# Changing a nanobody against a fungal profilin

The target is profilin, an actin-binding protein, from Sordariomycetes.

Target sequence: MSLVASGNVDKGAIISAAGDSAWATTSGFTISAPEMKNIADIVNGTQAAIDKAHAEGIHVAGERFVVARIDEGNIYGRQGRSGVVISKSKQAILVGHHNETQQPGNTTKTVEGLKDYLVGQGY

Starting nanobody: QVQLVESGGGLVQSGDSLRLSCTASGRVTEVILRGWYRQAPGKRRELVADIFVPGVTNYADSVKGRFTISRDNTKDTVYLQMNSLKPEDTAVYYCNAGNLFYGLEYWGKGTQVTVSS

Computed backbone of the complex, before any changes:
Amino acid sequence: MSLVASGNVDKGAIISAAGDSAWATTSGFTISAPEMKNIADIVNGTQAAIDKAHAEGIHVAGERFVVARIDEGNIYGRQGRSGVVISKSKQAILVGHHNETQQPGNTTKTVEGLKDYLVGQGY
Amino acid sequence: QVQLVESGGGLVQSGDSLRLSCTASGRVTEVILRGWYRQAPGKRRELVADIFVPGVTNYADSVKGRFTISRDNTKDTVYLQMNSLKPEDTAVYYCNAGNLFYGLEYWGKGTQVTVSS
Repeated sequence: MSLVASGNVDKGAIISAAGDSAWATTSGFTISAPEMKNIADIVNGTQAAIDKAHAEGIHVAGERFVVARIDEGNIYGRQGRSGVVISKSKQAILVGHHNETQQPGNTTKTVEGLKDYLVGQGY
Repeated sequence: QVQLVESGGGLVQSGDSLRLSCTASGRVTEVILRGWYRQAPGKRRELVADIFVPGVTNYADSVKGRFTISRDNTKDTVYLQMNSLKPEDTAVYYCNAGNLFYGLEYWGKGTQVTVSS
């Protein structure tokens, strides 16, 4: 199971569910400490963070994304024809970015698939 | 690309302790140091200890209570503290890391641990 090798994700990161550390990132896709904290607050259900994300968007690796949807433990963001899919497991938050040649629905399936794999492993 | 280097193996007597280290170099930001496996002659490689995420550890039943895995992210290093060693712990010990973005696994060359009676 892999994000980038699927062809549906071009950049990605795995961060702690608390949003306090990055466990792994693809080259050039650095999510800053304030960005990680905000993402974690949103996926963990902090209403003020969710409201702000809907009103102002979110920043991921220095880029702003308009929020298309926030579900329980998931964020779907858009920046033109590119976007991000963010999905929380028990211990981790998975972040997958797609470019304009990649389909958001396939990106979603790929990111959520890796999240499900980690959940199955106890993560 | 990532390289993993194990160290700390050796010949010891039953009841002794050893501490193994595994240090990653290269594109370390893309990989997660996962833990330790071992392989005795004529046997399959088996999981010894796993520390995929901070604070969540798994151990093989045969080493539980005797071995402790830890990680120092500032040094890109995973440690295996092996106490109360037994002859059945004799094996080559391998460090493992994974790149989940590309579906790649990395293994060190291994370090020999030999425990005599």

Residues are numbered sequentially along each chain, without an antibody numbering scheme. Every structure and effect here comes from computer prediction, with nothing measured in a lab.

The nanobody starts with all three binding loops on the target. CDR1 lies along target residues Ala24 to Ser27, while CDR2 covers Trp23, Gln91, Leu118 and the terminal Tyr123. CDR3 forms backbone hydrogen bonds with target Leu3, Val4 and Ala5, and sets its Phe101 against the strands carrying Ile14 and Ala24. Each step changes the best design so far and is compared with it.

## Step 1: Gly98→Arg + Tyr102→Trp

In CDR3, Gly98 has no steady contact and Tyr102 rests on target Val4. The likely effect of the pair is that binding gets stronger, so both are kept.

Trp102 stays on Val4, and Arg98 hydrogen-bonds to target Tyr117. Binder Leu33 and Asp50 engage target Tyr123, while Thr29 and Glu30 lose their contacts. Arginine's reach may help, though neither change is tested alone.

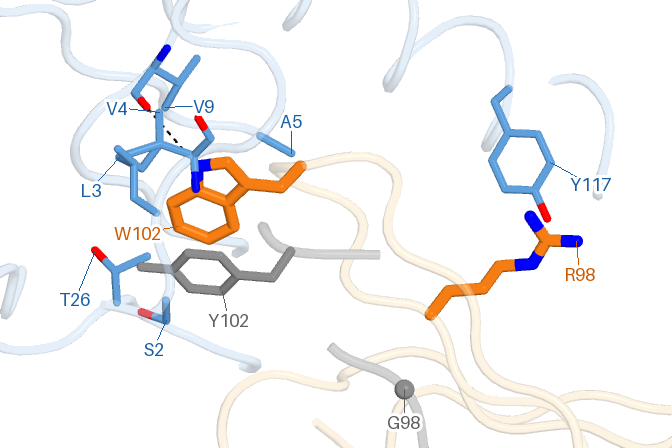
Gly98→Arg and Tyr102→Trp near target Val4 and Tyr117, with old side chains gray, new ones orange and target residues blue. Here and below, any dashes link polar atoms that lie close in one sampled model; the discussion ignores those that don't recur across predictions.

## Step 2: Arg27→Lys + Val56→Tyr

Arg27 in CDR1 has no lasting contact, and Val56 in CDR2 touches target Trp23 and Tyr123. According to the prediction, the pair makes the binder worse at holding the target, and it is dropped.

Lys27 also stays free. Tyr56 adds a hydrogen bond to target Gln91, but binder Ile32 and Asn58 lose packing, so the larger ring may disturb the surrounding fit.

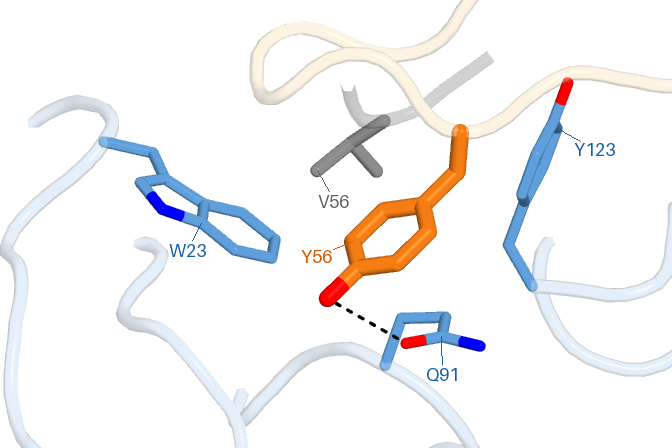
Val56→Tyr beside target Trp23, Gln91 and Tyr123.

## Step 3: Glu30→Asn + Phe52→Leu

Glu30 in CDR1 now lacks a steady partner, while Phe52 in CDR2 lies against target Trp23, Leu118 and Tyr123. In the model, the pair appears to boost binding, and both carry forward.

Asn30 touches target Ala24 and hydrogen-bonds to the Thr25 backbone, a role that suits a short amide. Leu52 keeps Trp23 and Tyr123, and binder Asp50 gains a hydrogen bond to target Gln121. Either change could be responsible.

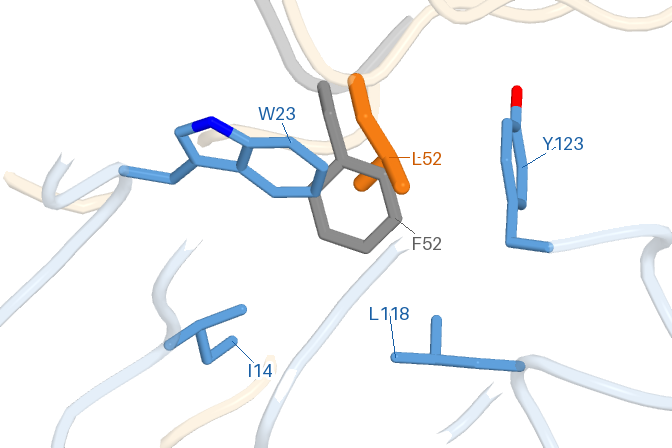
Phe52→Leu among target Trp23, Leu118 and Tyr123.

## Step 4: Val53→Lys

Val53 in CDR2 leans on target Trp23. The likely effect of lysine is that binding gets weaker, so valine stays.

Lys53 still touches Trp23, while binder Trp102 loses target Ala5. A compact nonpolar side chain may suit the ring better, but the contacts offer no clear explanation.

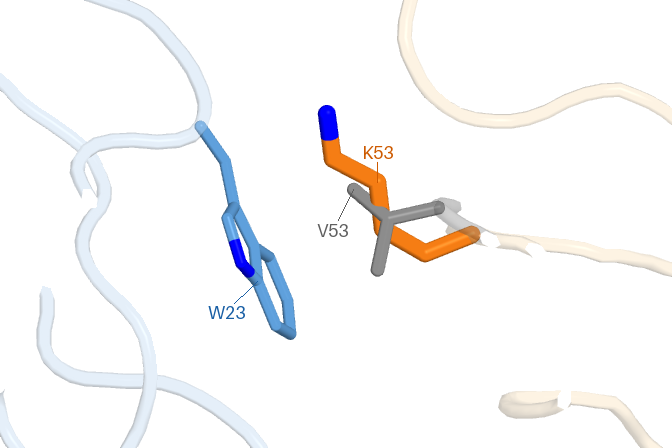
Val53→Lys against target Trp23.

## Step 5: Leu33→Ile + Val53→Lys

Leu33 in CDR1 touches target Tyr117 and Tyr123, and Val53 touches Trp23. According to the prediction, this variant is worse at holding the target, and it is set aside.

Ile33 reaches only Tyr123, Lys53 stays on Trp23, and binder Asp50 loses its bond to Gln121. Lysine alone already fares worse, so isoleucine's share is unclear.

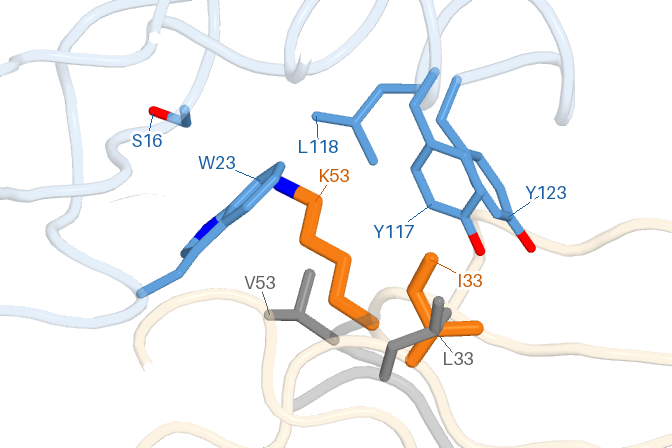
Leu33→Ile and Val53→Lys near target Trp23, Tyr117 and Tyr123.

## Step 6: Val53→Lys + Phe101→Ile

Val53 sits on target Trp23. Phe101 spreads across target Leu3, Gly12 to Ile14 and Ala24 to Thr26, and bonds through its backbone to Leu3, Val4 and Ala5. In the model, the pair appears to be about neutral and is not adopted.

Ile101 covers only Ala13, Ile14 and Ala24 but keeps the backbone bonds to Leu3 and Val4. Lys53 still touches Trp23, and the contacts do not explain why its earlier cost disappears.

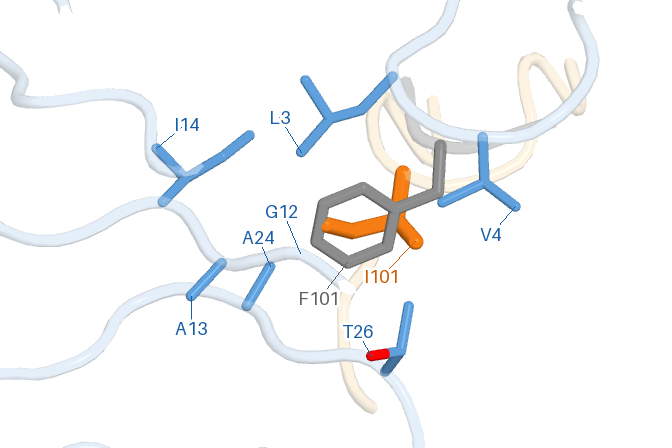
Phe101→Ile near target Leu3, Val4, Ile14 and Ala24.

## Step 7: Asn58→Asp + Phe101→Lys

Asn58 in CDR2 hydrogen-bonds to the backbone of target Gln121 and touches Gly122 and Tyr123. Phe101 covers the patch around target Ile14. The likely effect is that binding gets much weaker, and the pair is rejected.

The model finds no reliable placement for this variant. Aspartate lacks asparagine's hydrogen-bond donor, and lysine brings charge to a largely nonpolar patch, so either could be at fault.

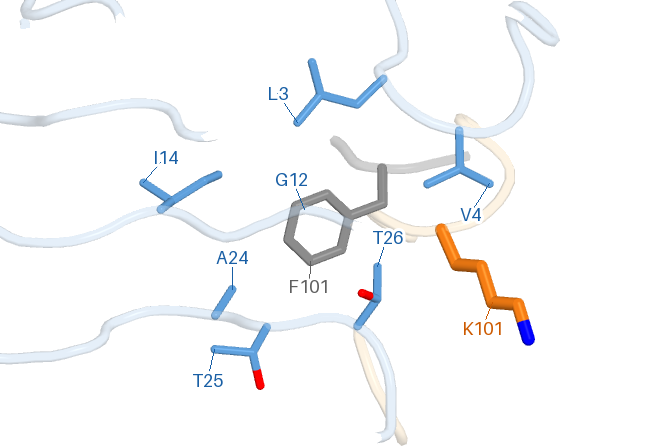
Phe101→Lys near target Val4, Ile14 and Ala24, with the variant laid onto the earlier design's pose.

## Step 8: Leu52→Met + Arg98→Ile

Leu52 touches target Trp23 and Tyr123, while Arg98 lies against Tyr117 and hydrogen-bonds to it. According to the prediction, the pair makes the binder far worse at holding the target, so neither is kept.

Met52 holds Tyr123 but leaves Trp23, and Ile98 finds no steady partner. Binder Leu33 also loses both target tyrosines. Weakened anchoring at Tyr117 is one plausible cause.

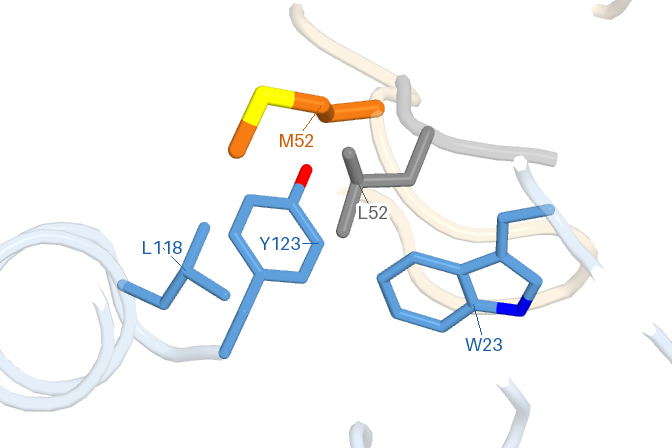
Leu52→Met beside target Trp23, Leu118 and Tyr123.

## Step 9: Phe101→Ile

Phe101, with its broad footprint around target Ile14 and Ala24, now changes alone. In the model, isoleucine appears to be roughly neutral, and the best design so far stands.

Ile101 retains Ile14, Ala24 and the backbone bonds to target Leu3 and Val4. These central contacts seem sufficient without an aromatic ring.

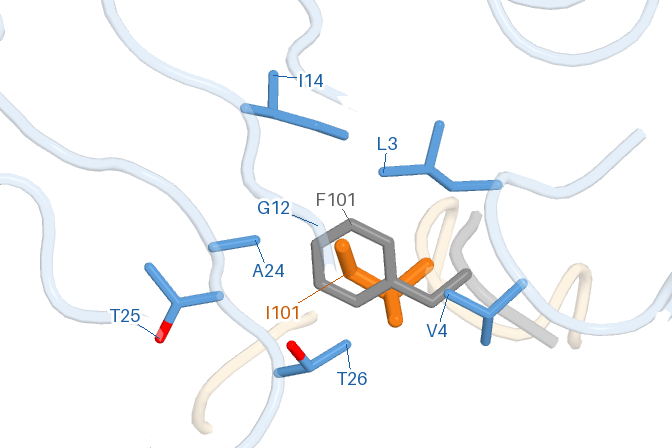
Phe101→Ile among target Leu3, Val4, Ile14 and Ala24.

## Step 10: Ile51→Lys

Ile51 in CDR2 meets the target only through a hydrogen bond from its backbone to Tyr123. The likely effect of lysine is that binding gets far weaker, so isoleucine remains.

No dependable pose emerges. This side chain usually points into a nanobody's core, where a charge could unsettle the loop.

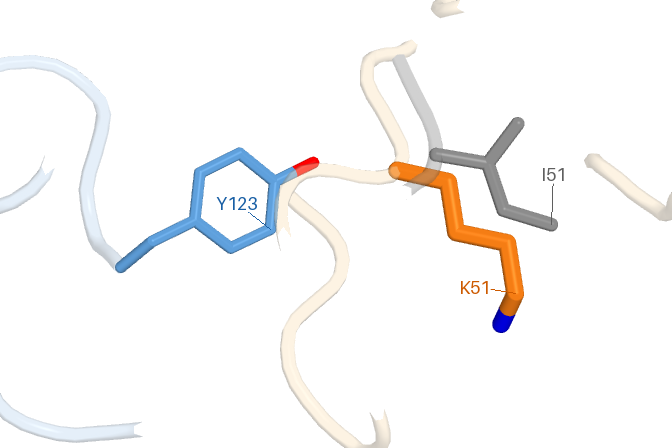
Ile51→Lys near target Tyr123, with the variant laid onto the earlier design's pose.

## Step 11: Leu100→Phe + Phe101→Ile

Leu100 in CDR3 touches target Ile14 and Leu114 and shares a backbone bond with Leu3. Phe101 covers the neighboring strands. According to the prediction, the pair makes the binder better at holding the target, and both are kept.

Phe100 preserves the backbone bond and lies against target Leu114, Tyr117 and Leu118, while Ile101 touches Val4 and Ala24. Since Ile101 alone is neutral, the gain probably comes from the new ring covering this hydrophobic helix face, perhaps helped by its smaller neighbor.

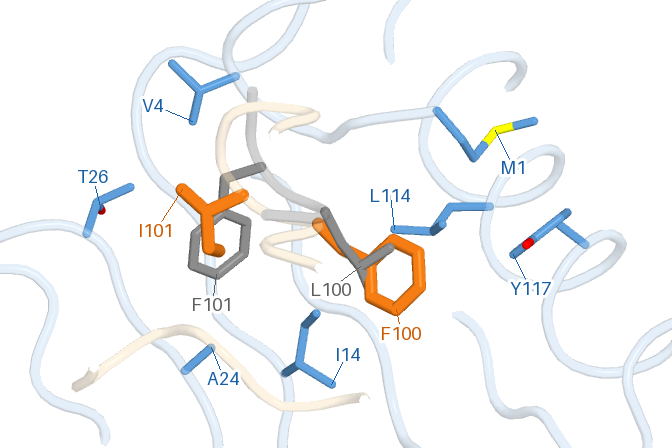
Leu100→Phe and Phe101→Ile near target Val4, Ala24, Leu114 and Tyr117.

## Step 12: Asn30→His + Ile101→Lys

Asn30 touches target Ala24 and bonds to the Thr25 backbone. Ile101 rests on target Val4 and Ala24, with backbone bonds to Leu3 and Val4. In the model, the pair appears to compromise binding severely and is discarded.

The nanobody shifts, leaving His30 on target Thr26 and Lys101 on Asp10, without the hydrogen bonds of either old residue. Both Lys101 variants fare badly, which suggests the charge is unwelcome, though each includes another change.

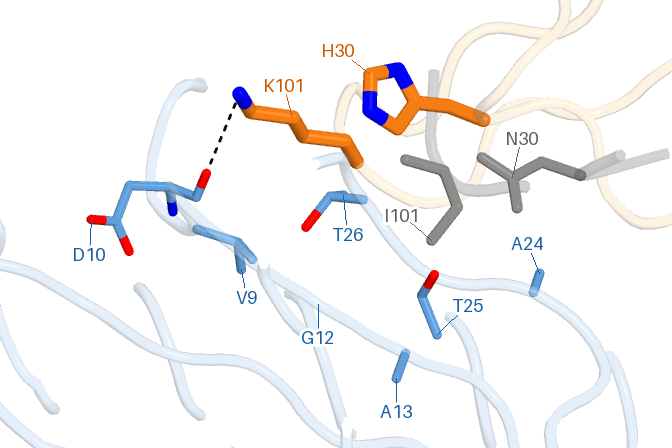
Asn30→His and Ile101→Lys near target Asp10, Ala24, Thr25 and Thr26.

## Step 13: Leu52→Asn + Val53→Lys

Both old residues touch target Trp23, and Leu52 also reaches Tyr123. The likely effect is that binding gets much weaker, so the pair is dropped.

Asn52 retains only Tyr123. Lys53 stays on Trp23 and adds a hydrogen bond to its backbone, which apparently cannot make up for thinner nonpolar cover on these rings.

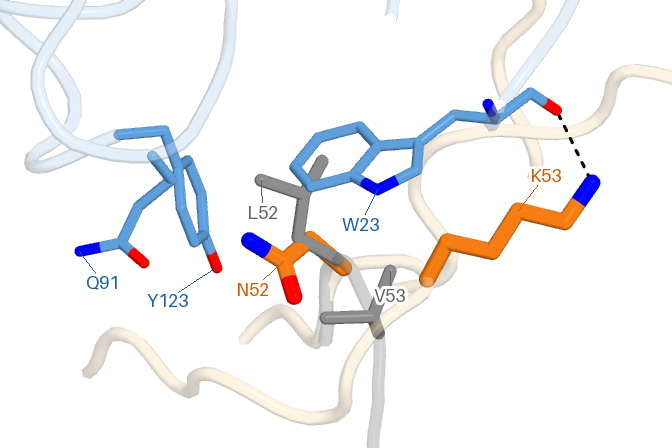
Leu52→Asn and Val53→Lys beside target Trp23, Gln91 and Tyr123.

## Step 14: Pro54→Gly

Pro54 in CDR2 has no consistent target contact at this stage. According to the prediction, glycine makes the binder better at holding the target, and it carries forward.

Gly54 only grazes target Trp23, and binder Ile101 picks up Ile14. Direct contact explains little here, but a more flexible turn may let the loops settle.

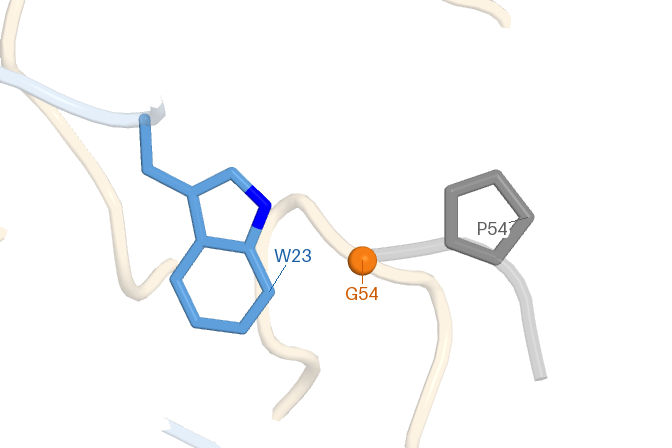
Pro54→Gly near target Trp23, with the old binder laid onto the new pose.

## Step 15: Asn30→Val + Gly103→Ala

Asn30 engages target Ala24 and the Thr25 backbone, while Gly103 in CDR3 brushes target Met1 and Ser2. In the model, the pair appears to compromise binding heavily, and neither is retained.

The variant cannot be placed with confidence. Valine's side chain cannot hydrogen-bond, and alanine may restrict the bend of CDR3, but their effects are not separated.

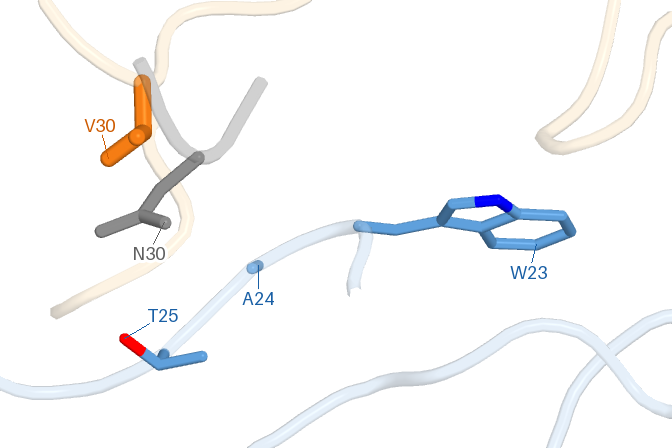
Asn30→Val near target Trp23, Ala24 and Thr25, with the variant laid onto the earlier design's pose.

## Step 16: Leu33→Phe + Leu52→Pro

Leu33 touches target Tyr123, and Leu52 touches Trp23, Gln91 and Tyr123. The likely effect is that binding gets far weaker, so both leucines stay.

Phe33 adds target Leu118, and Pro52 keeps Trp23 and Tyr123. However, the backbones of binder Asp50 and Asn58 lose their bonds to Tyr123, suggesting that the bulky ring or rigid proline distorts this site.

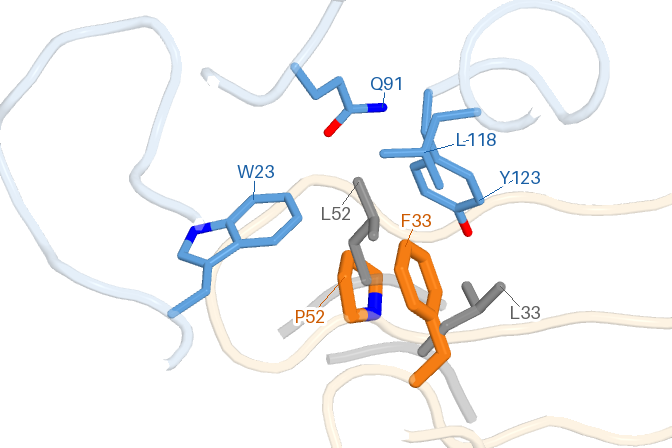
Leu33→Phe and Leu52→Pro among target Trp23, Gln91, Leu118 and Tyr123.

## The final design

The best design overall comes from step 14 and carries Glu30→Asn + Phe52→Leu + Pro54→Gly + Gly98→Arg + Leu100→Phe + Phe101→Ile + Tyr102→Trp. It is predicted to bind far better than the start, with a confidently modelled interface.

Final nanobody: QVQLVESGGGLVQSGDSLRLSCTASGRVTNVILRGWYRQAPGKRRELVADILVGGVTNYADSVKGRFTISRDNTKDTVYLQMNSLKPEDTAVYYCNARNFIWGLEYWGKGTQVTVSS

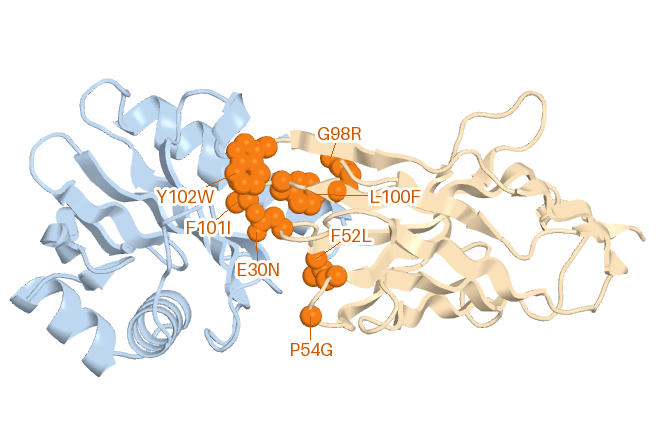
The final complex, with the target pale blue, the binder pale orange and side chains that differ from the start as orange spheres.

## What this target wants from a binder

The predictions favor a CDR3 that bonds backbone to backbone with target Leu3 and Val4. Around that anchor, they favor aromatic Phe100 on the target's Leu114–Leu118 helix face, nonpolar isoleucine or phenylalanine at 101 over Ile14 and Ala24, Trp102 on Val4, and Arg98 reaching Tyr117.

Around target Trp23 and Tyr123, they favor moderate-sized hydrophobic side chains at binder positions 32, 33, 52, 53 and 56, with Asp50 and Asn58 supplying hydrogen bonds and Gly54 in the turn. Binder Asn30 offers an amide to the target's Thr25 backbone.

They argue against lysine at binder position 51 and, less consistently, at 53. On evidence from paired changes only, they also discourage lysine at 101 and replacing Asn30, Leu52 or Arg98 with the alternatives tried.